Biochemist: A lysine on a loop, next to a helical surface, marks this nanobody's site on the Fowlpox virus Holliday junction resolvase.

The target sequence is: MIICSVDIGIKNPAYAIFNYDNTSNTIKLIAIEKSDWTKNWERSVARDLTRYNPDVVILEKQGFKSPNSKIIYFIKGFFYNSNTKVIVRNPTFKGGSYRNRKKQSIDVFIQKISEYTDYKNDILNKYTKLDDIADSFNLGLSYMESLLKKCKISKD

The starting binder is: EVQLVESGGGLVQPGRSLTLSCAASGFTVEDNFTGWYRQAPGKQRELVAAIVDQSIYYADSVKGRFTISRDNAKNSIYLQMNSLRPEDTALYYCAAQVFELDETYWGQGTQVTVSS

Predicted structure:
Amino acid sequence: MIICSVDIGIKNPAYAIFNYDNTSNTIKLIAIEKSDWTKNWERSVARDLTRYNPDVVILEKQGFKSPNSKIIYFIKGFFYNSNTKVIVRNPTFKGGSYRNRKKQSIDVFIQKISEYTDYKNDILNKYTKLDDIADSFNLGLSYMESLLKKCKISKD
Amino acid sequence: EVQLVESGGGLVQPGRSLTLSCAASGFTVEDNFTGWYRQAPGKQRELVAAIVDQSIYYADSVKGRFTISRDNAKNSIYLQMNSLRPEDTALYYCAAQVFELDETYWGQGTQVTVSS
Repeated sequence: MIICSVDIGIKNPAYAIFNYDNTSNTIKLIAIEKSDWTKNWERSVARDLTRYNPDVVILEKQGFKSPNSKIIYFIKGFFYNSNTKVIVRNPTFKGGSYRNRKKQSIDVFIQKISEYTDYKNDILNKYTKLDDIADSFNLGLSYMESLLKKCKISKD
Repeated sequence: EVQLVESGGGLVQPGRSLTLSCAASGFTVEDNFTGWYRQAPGKQRELVAAIVDQSIYYADSVKGRFTISRDNAKNSIYLQMNSLRPEDTALYYCAAQVFELDETYWGQGTQVTVSS
């Protein structure tokens, strides 16, 4: 199952592509990428989110007046009649200040990424602004960890 | 205005030590991601060490030899470089991701040369 988790933004969007193998219950990070949606954003969103043919697209819930809400509605509409499911989740990190949530996101990303890829150094060298890719990684990982818990319970 | 000013580079013999310093202004190092990058001629830039919150990252090539630290009172970060090797020769940059500004900022770099 191919999962695409998205950190939505116009200037600094990012997405993480995971393979969740439900036969072995393993998670692999296939790709993590930054993009730019400042130009023709509907076309750019569609291009980026279809590139890996995901089974699931994971989005973070936004406030009602968030400038990102238009992008969420576009993504939902774009995939409405497709085989790709769009899932909106609560924020991965709650509480504290904005700065504290960003620090926590990067901290968790750096600590955990080696469990899912052999390319940690390449990723950390390529992307000097880490918060966007960290947010996309943690959103996707949180979803898949919830799947692993449900699978463990259902086997019993 | 965000500024990062590195100091402490120089020419040293293999096996010796250096301490790099980075003084920050316009943001608080404690509240942001900060670290050291290096770039040798003809090579890609490499993240050497970073500190965010209470967690520290080291590149495999420097682990056990280099130590990053943060002084919140002086708003500064440091890189203690021990057991220096010729392969550590590079231009070393202090960098910060300032979350509220949604940008990464760089110093001008300080040269470290490890040579007999």

How should I read the comparisons?

Structural biologist: Every structure is predicted and every binding outcome inferred from it, with nothing measured. Each variant is compared with the parent sequence, the best design so far. Numbering is sequential along each chain, without an antibody scheme.

Biochemist: Does E to Y at position 100 give the binder better affinity?

Structural biologist: No, poorer predicted affinity. E100, in CDR3, lies against the target's Y98 and R99 and forms a salt bridge with that arginine. Tyrosine finds no lasting contact, which suggests the negative charge matters.

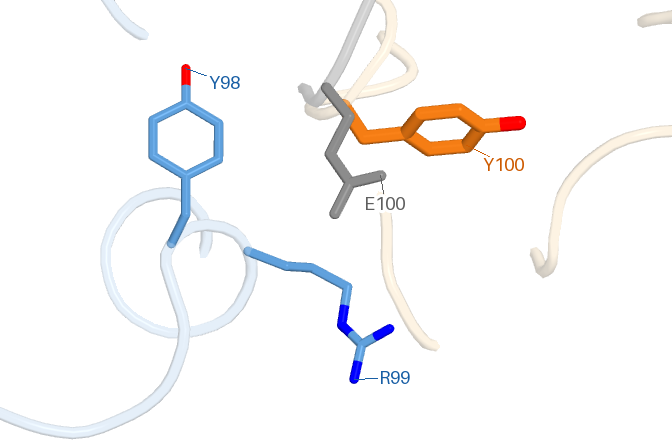
E to Y at position 100, with the old side chain gray, the new one orange, and target Y98 and R99 blue. Only one of the repeated predictions is pictured each time, with dashes for its possible hydrogen bonds; the text follows the consensus of the predictions, so the two can differ.

Biochemist: Would E to Q at position 30, with D to E at position 102, be a gain or a loss?

Structural biologist: Probably a loss, as modelled. In CDR1, position 30 gives up its backbone hydrogen bond to target K103. The binder's E102 keeps the salt bridge to target K129 and adds a hydrogen bond to Y98. Neither swap can be blamed alone.

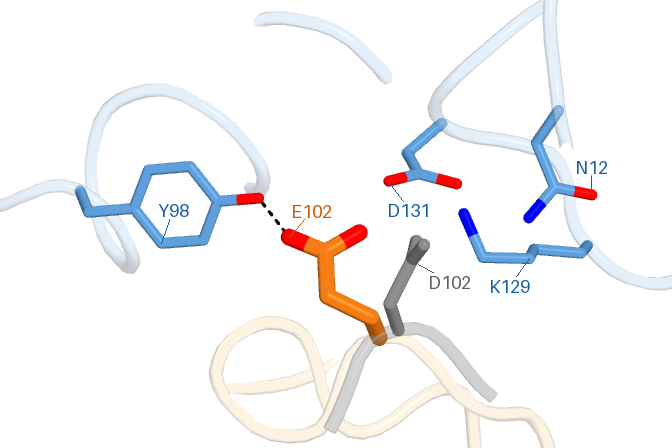
D to E at position 102, with target Y98, K129 and D131.

Biochemist: Does binding rise after E to D at position 30 and F to W at position 99?

Structural biologist: No, it is predicted to fall steeply. In the parent sequence, E30 bonds to target K103, and F99 in CDR3 rests on target K102, K103 and I106. The variant cannot be placed reliably, so crowding by tryptophan is only a guess.

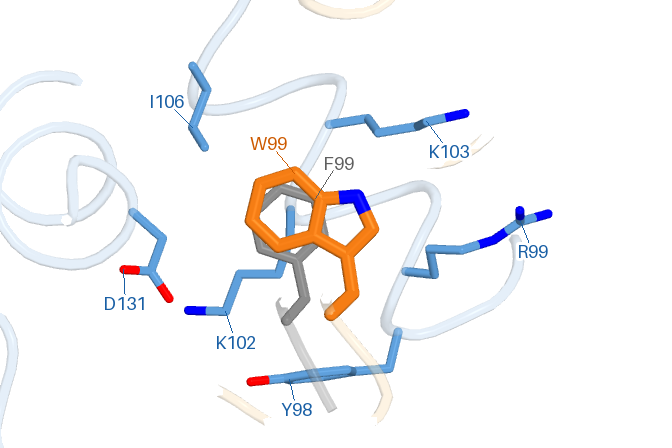
F to W at position 99, with target K102, K103 and I106.

Biochemist: Would T to H at position 104 compromise the binder's hold?

Structural biologist: Yes, the computed hold weakens. This CDR3 threonine only grazes target T128 and K129. Histidine leans on T128 and bonds to its backbone, but the binder's L47 and V52 lose contact with target L124 and I106, respectively. Fitting the ring may cost hydrophobic packing elsewhere.

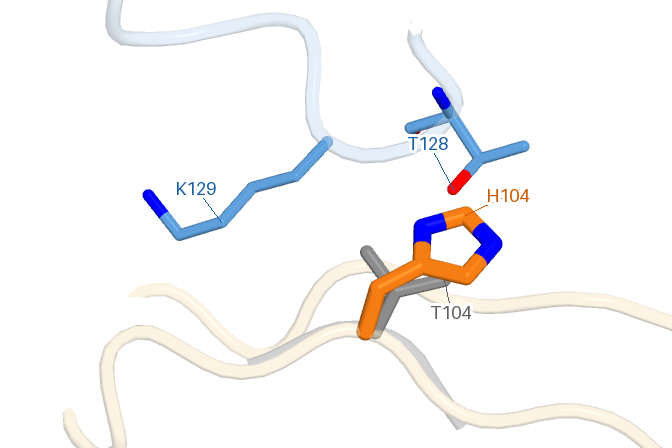
T to H at position 104, with target T128 and K129.

Biochemist: In what direction, if any, would Y to Q at position 57 move binding?

Structural biologist: Sharply downward, in the prediction. Y57, in CDR2, covers target I110, K120 and L124 and hydrogen-bonds to N121. Glutamine bonds to K120 and N121 but no longer reaches I110. Losing the ring's broad surface seems costly in this parent sequence, which is still the starting one.

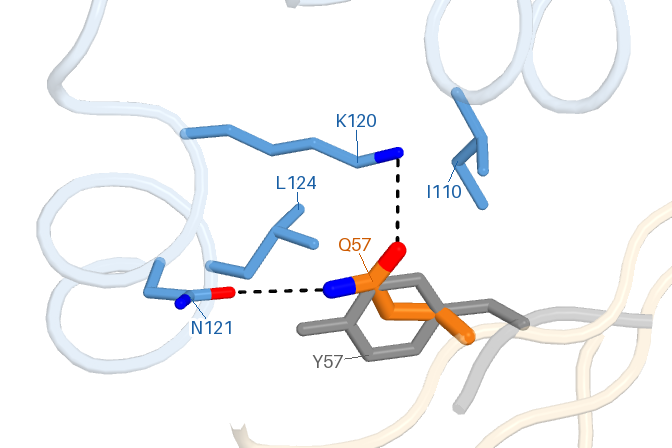
Y to Q at position 57, with target I110, K120, N121 and L124.

Biochemist: Do Y to F at position 57 and F to L at position 99 make the binder stick better?

Structural biologist: Yes, predicted binding improves, and both swaps enter the parent sequence. F57 lies against target K120, N121 and L124 without tyrosine's hydrogen bond. L99 trades target I106 for R99 and keeps K102 and K103, whose long carbon stems can suit leucine. The binder's S55 also gains backbone bonds with target D107 and contact with I110. The credit cannot be divided.

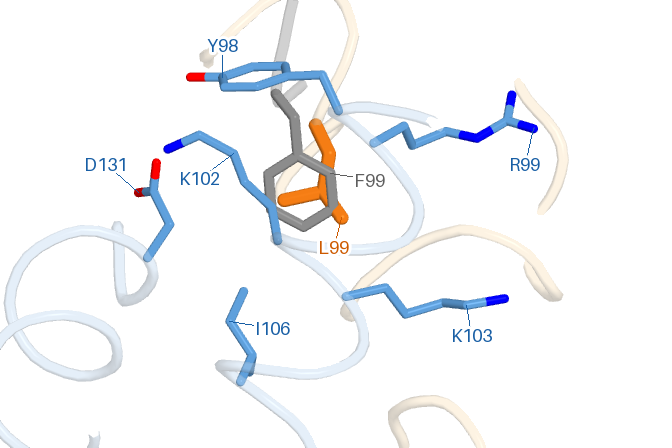
F to L at position 99, with target R99, K102, K103 and I106.

Biochemist: Do D to G at position 53 and Q to E at position 97 give better affinity than the parent sequence has?

Structural biologist: Yes, better predicted affinity, and both carry forward. Glycine removes a CDR2 acid from beside target D107, plausibly easing repulsion. In CDR3, Q97 bonds to target L130's backbone and D131's side chain; E97 bonds to both backbones, despite sharing D131's charge. The binder's T104 also gains a bond to target T128's backbone. Either swap could drive the gain.

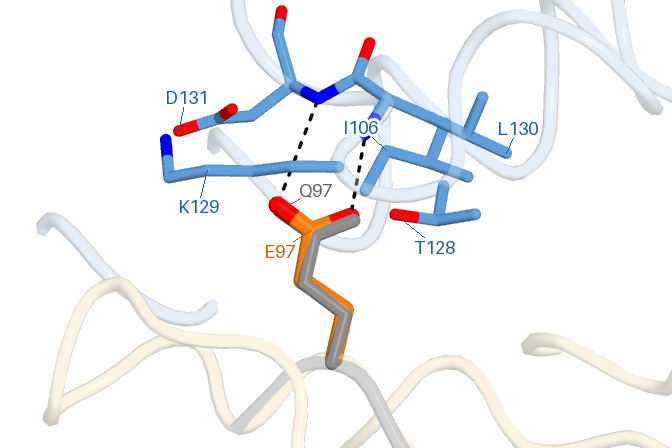
Q to E at position 97, with target K129, L130 and D131.

Biochemist: Would T to V at position 104 be a gain or a loss?

Structural biologist: A predicted gain, and valine stays. It exchanges threonine's hydrogen bond for packing against target T128 and K129, while the binder's E97 gains a salt bridge to K129. Given the histidine result, a compact nonpolar side chain seems to fit this loop best.

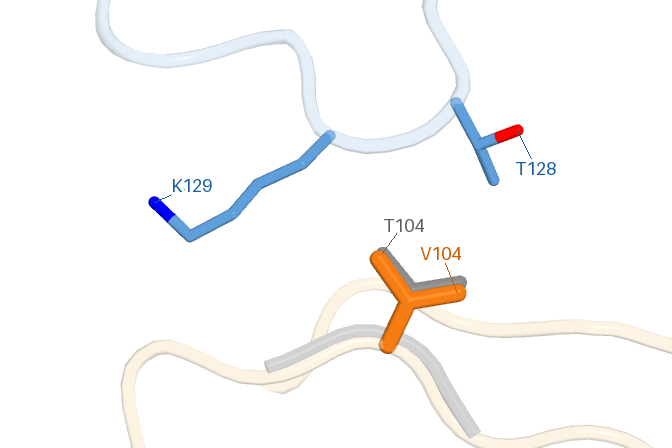
T to V at position 104, with target T128 and K129.

Biochemist: Does binding rise after Q to V at position 54, S to G at position 55 and E to D at position 100?

Structural biologist: No, computed binding stays flat, so the parent sequence stands. Positions 54 and 55, in CDR2, both keep backbone bonds to target D107, and D100 keeps the bridge to target R99. Glycine loses serine's other bonds to D107 and its contacts with I110 and Q111. New contacts, including a bridge from binder D102 to target K102, may compensate.

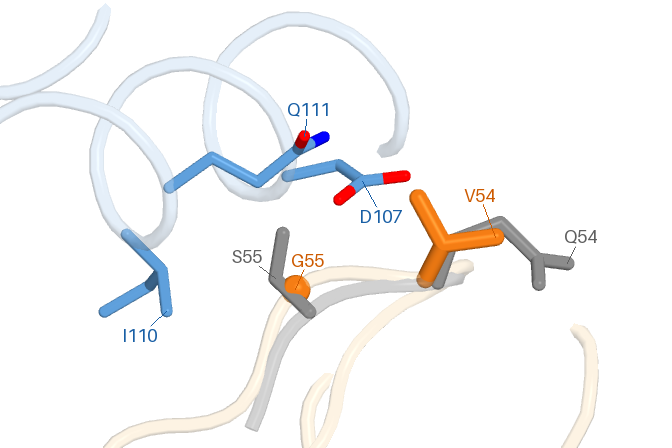
S to G at position 55 and Q to V at position 54, with target D107, I110 and Q111.

Biochemist: Would just Q to V at position 54 and E to D at position 100 compromise the hold?

Structural biologist: Unlikely; the modelled hold is about the same, and neither is kept. Position 54 bonds to target D107 through its backbone, which valine also supplies, and the shorter acid still reaches target R99.

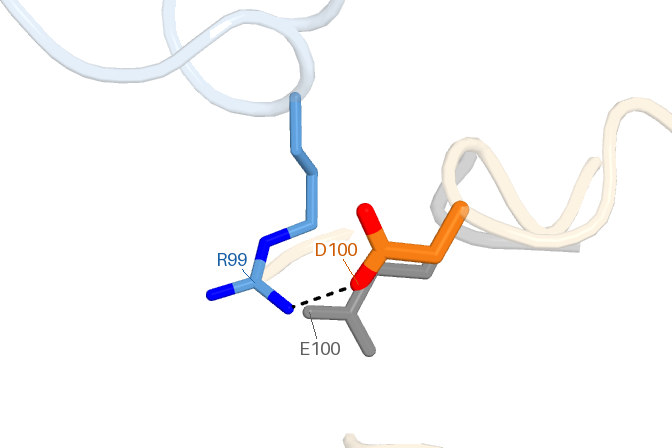
E to D at position 100, with target R99.

Biochemist: Which way, if any, would S to K at position 55 and I to V at position 56 move binding?

Structural biologist: Far downward, by prediction. The binder's S55 nestles against target D107, I110 and Q111, while its neighbour I56 merely brushes I110. Lysine may be too long for that space, but the variant has no reliable placement to show the cause.

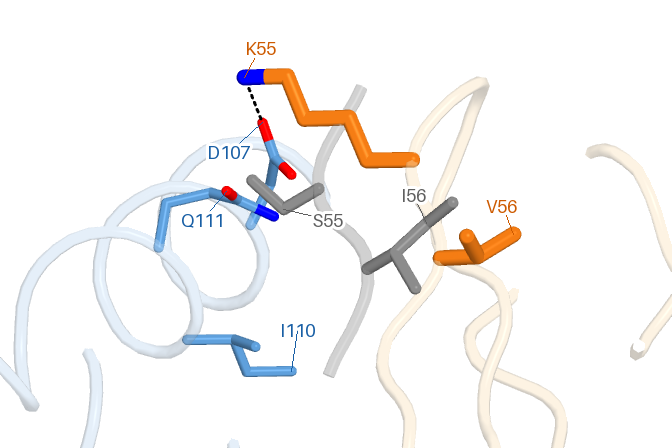
S to K at position 55 and I to V at position 56, with target D107, I110 and Q111.

Biochemist: Does the binder stick better with E to S at position 30, F to Y at position 33 and T to M at position 34?

Structural biologist: Yes, predicted binding improves slightly, and all three CDR1 swaps carry forward. S30 keeps the backbone bond to target K103. Y33 keeps the ring against target I106 and L130 but loses I110. Position 34 has no stable target contact before or after. These contacts don't explain the small gain.

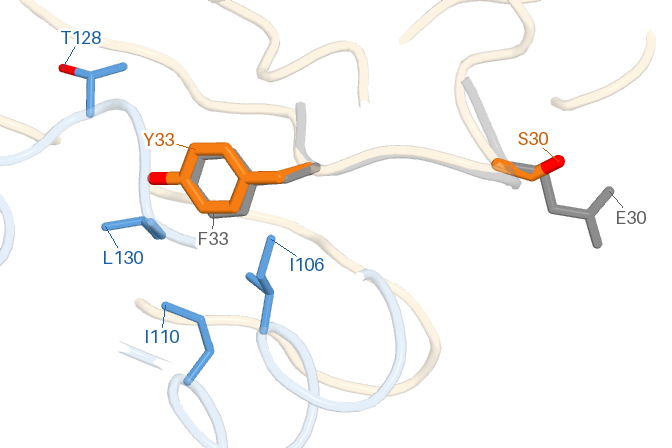
F to Y at position 33 and E to S at position 30, with target I106, I110 and L130.

Biochemist: Do F to Q at position 57 and A to S at position 59 give better affinity?

Structural biologist: No, about equal predicted affinity, so neither is adopted. F57 rests on target K120 and L124; glutamine leaves L124 but bonds to S114 and the backbone of I110. Position 59, also in CDR2, stays peripheral, while binder Y58 gains a backbone bond to target K120. These bonds may offset losing the ring, so glutamine's effect seems to depend on its surroundings.

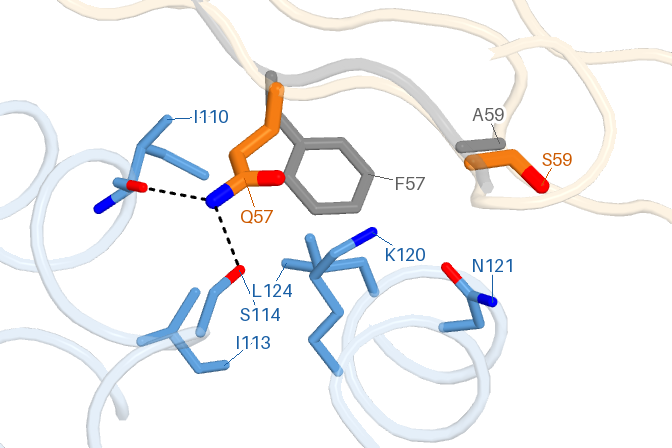
F to Q at position 57 and A to S at position 59, with target I110, S114, K120 and L124.

Biochemist: Would F to Y at position 57, L to F at position 99 and E to D at position 100 be a gain or a loss?

Structural biologist: Neither, as computed, and the parent sequence stands. Y57 regains its bond to target N121, F99 regains target I106, and D100 still pairs with target R99, but the binder's V52 and S55 lose some packing. The earlier advantage of F57 with L99 may therefore depend on context.

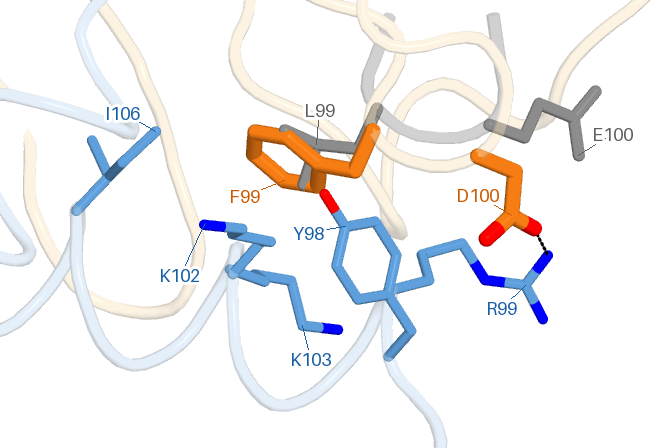
L to F at position 99 and E to D at position 100, with target R99, K102, K103 and I106.

Biochemist: Which design comes out best?

Structural biologist: The one carrying S30, Y33, M34, G53, F57, E97, L99 and V104, which is predicted to bind far better than the start, with a confidently modelled interface.

Its sequence is: EVQLVESGGGLVQPGRSLTLSCAASGFTVSDNYMGWYRQAPGKQRELVAAIVGQSIFYADSVKGRFTISRDNAKNSIYLQMNSLRPEDTALYYCAAEVLELDEVYWGQGTQVTVSS

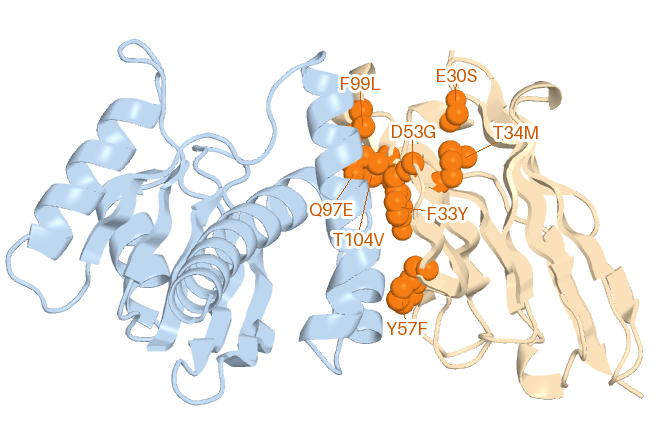
The final complex, with the target pale blue, the binder pale orange and side chains that differ from the start as orange spheres.

Biochemist: What does this target want from a binder?

Structural biologist: The predictions favor acids facing its basic residues: E or D at binder position 100 for target R99, and binder E97 and D102 for the loop lysine, K129. They favor compact, nonpolar V104 against that loop, where framework Y37 and W106 meet target T128.

Along the helices, the favored binder has a ring at 33 and valine at 52 over target I106, leucine or phenylalanine at 99, and small residues at 53 and 55 beside target D107. An aromatic residue at 57 is the more dependable choice against target K120 and L124.

The predictions argue against tyrosine at binder position 100 and histidine at 104. Tryptophan at 99, lysine at 55 and an acid at 53 also look unfavorable, though that evidence comes only from combined swaps.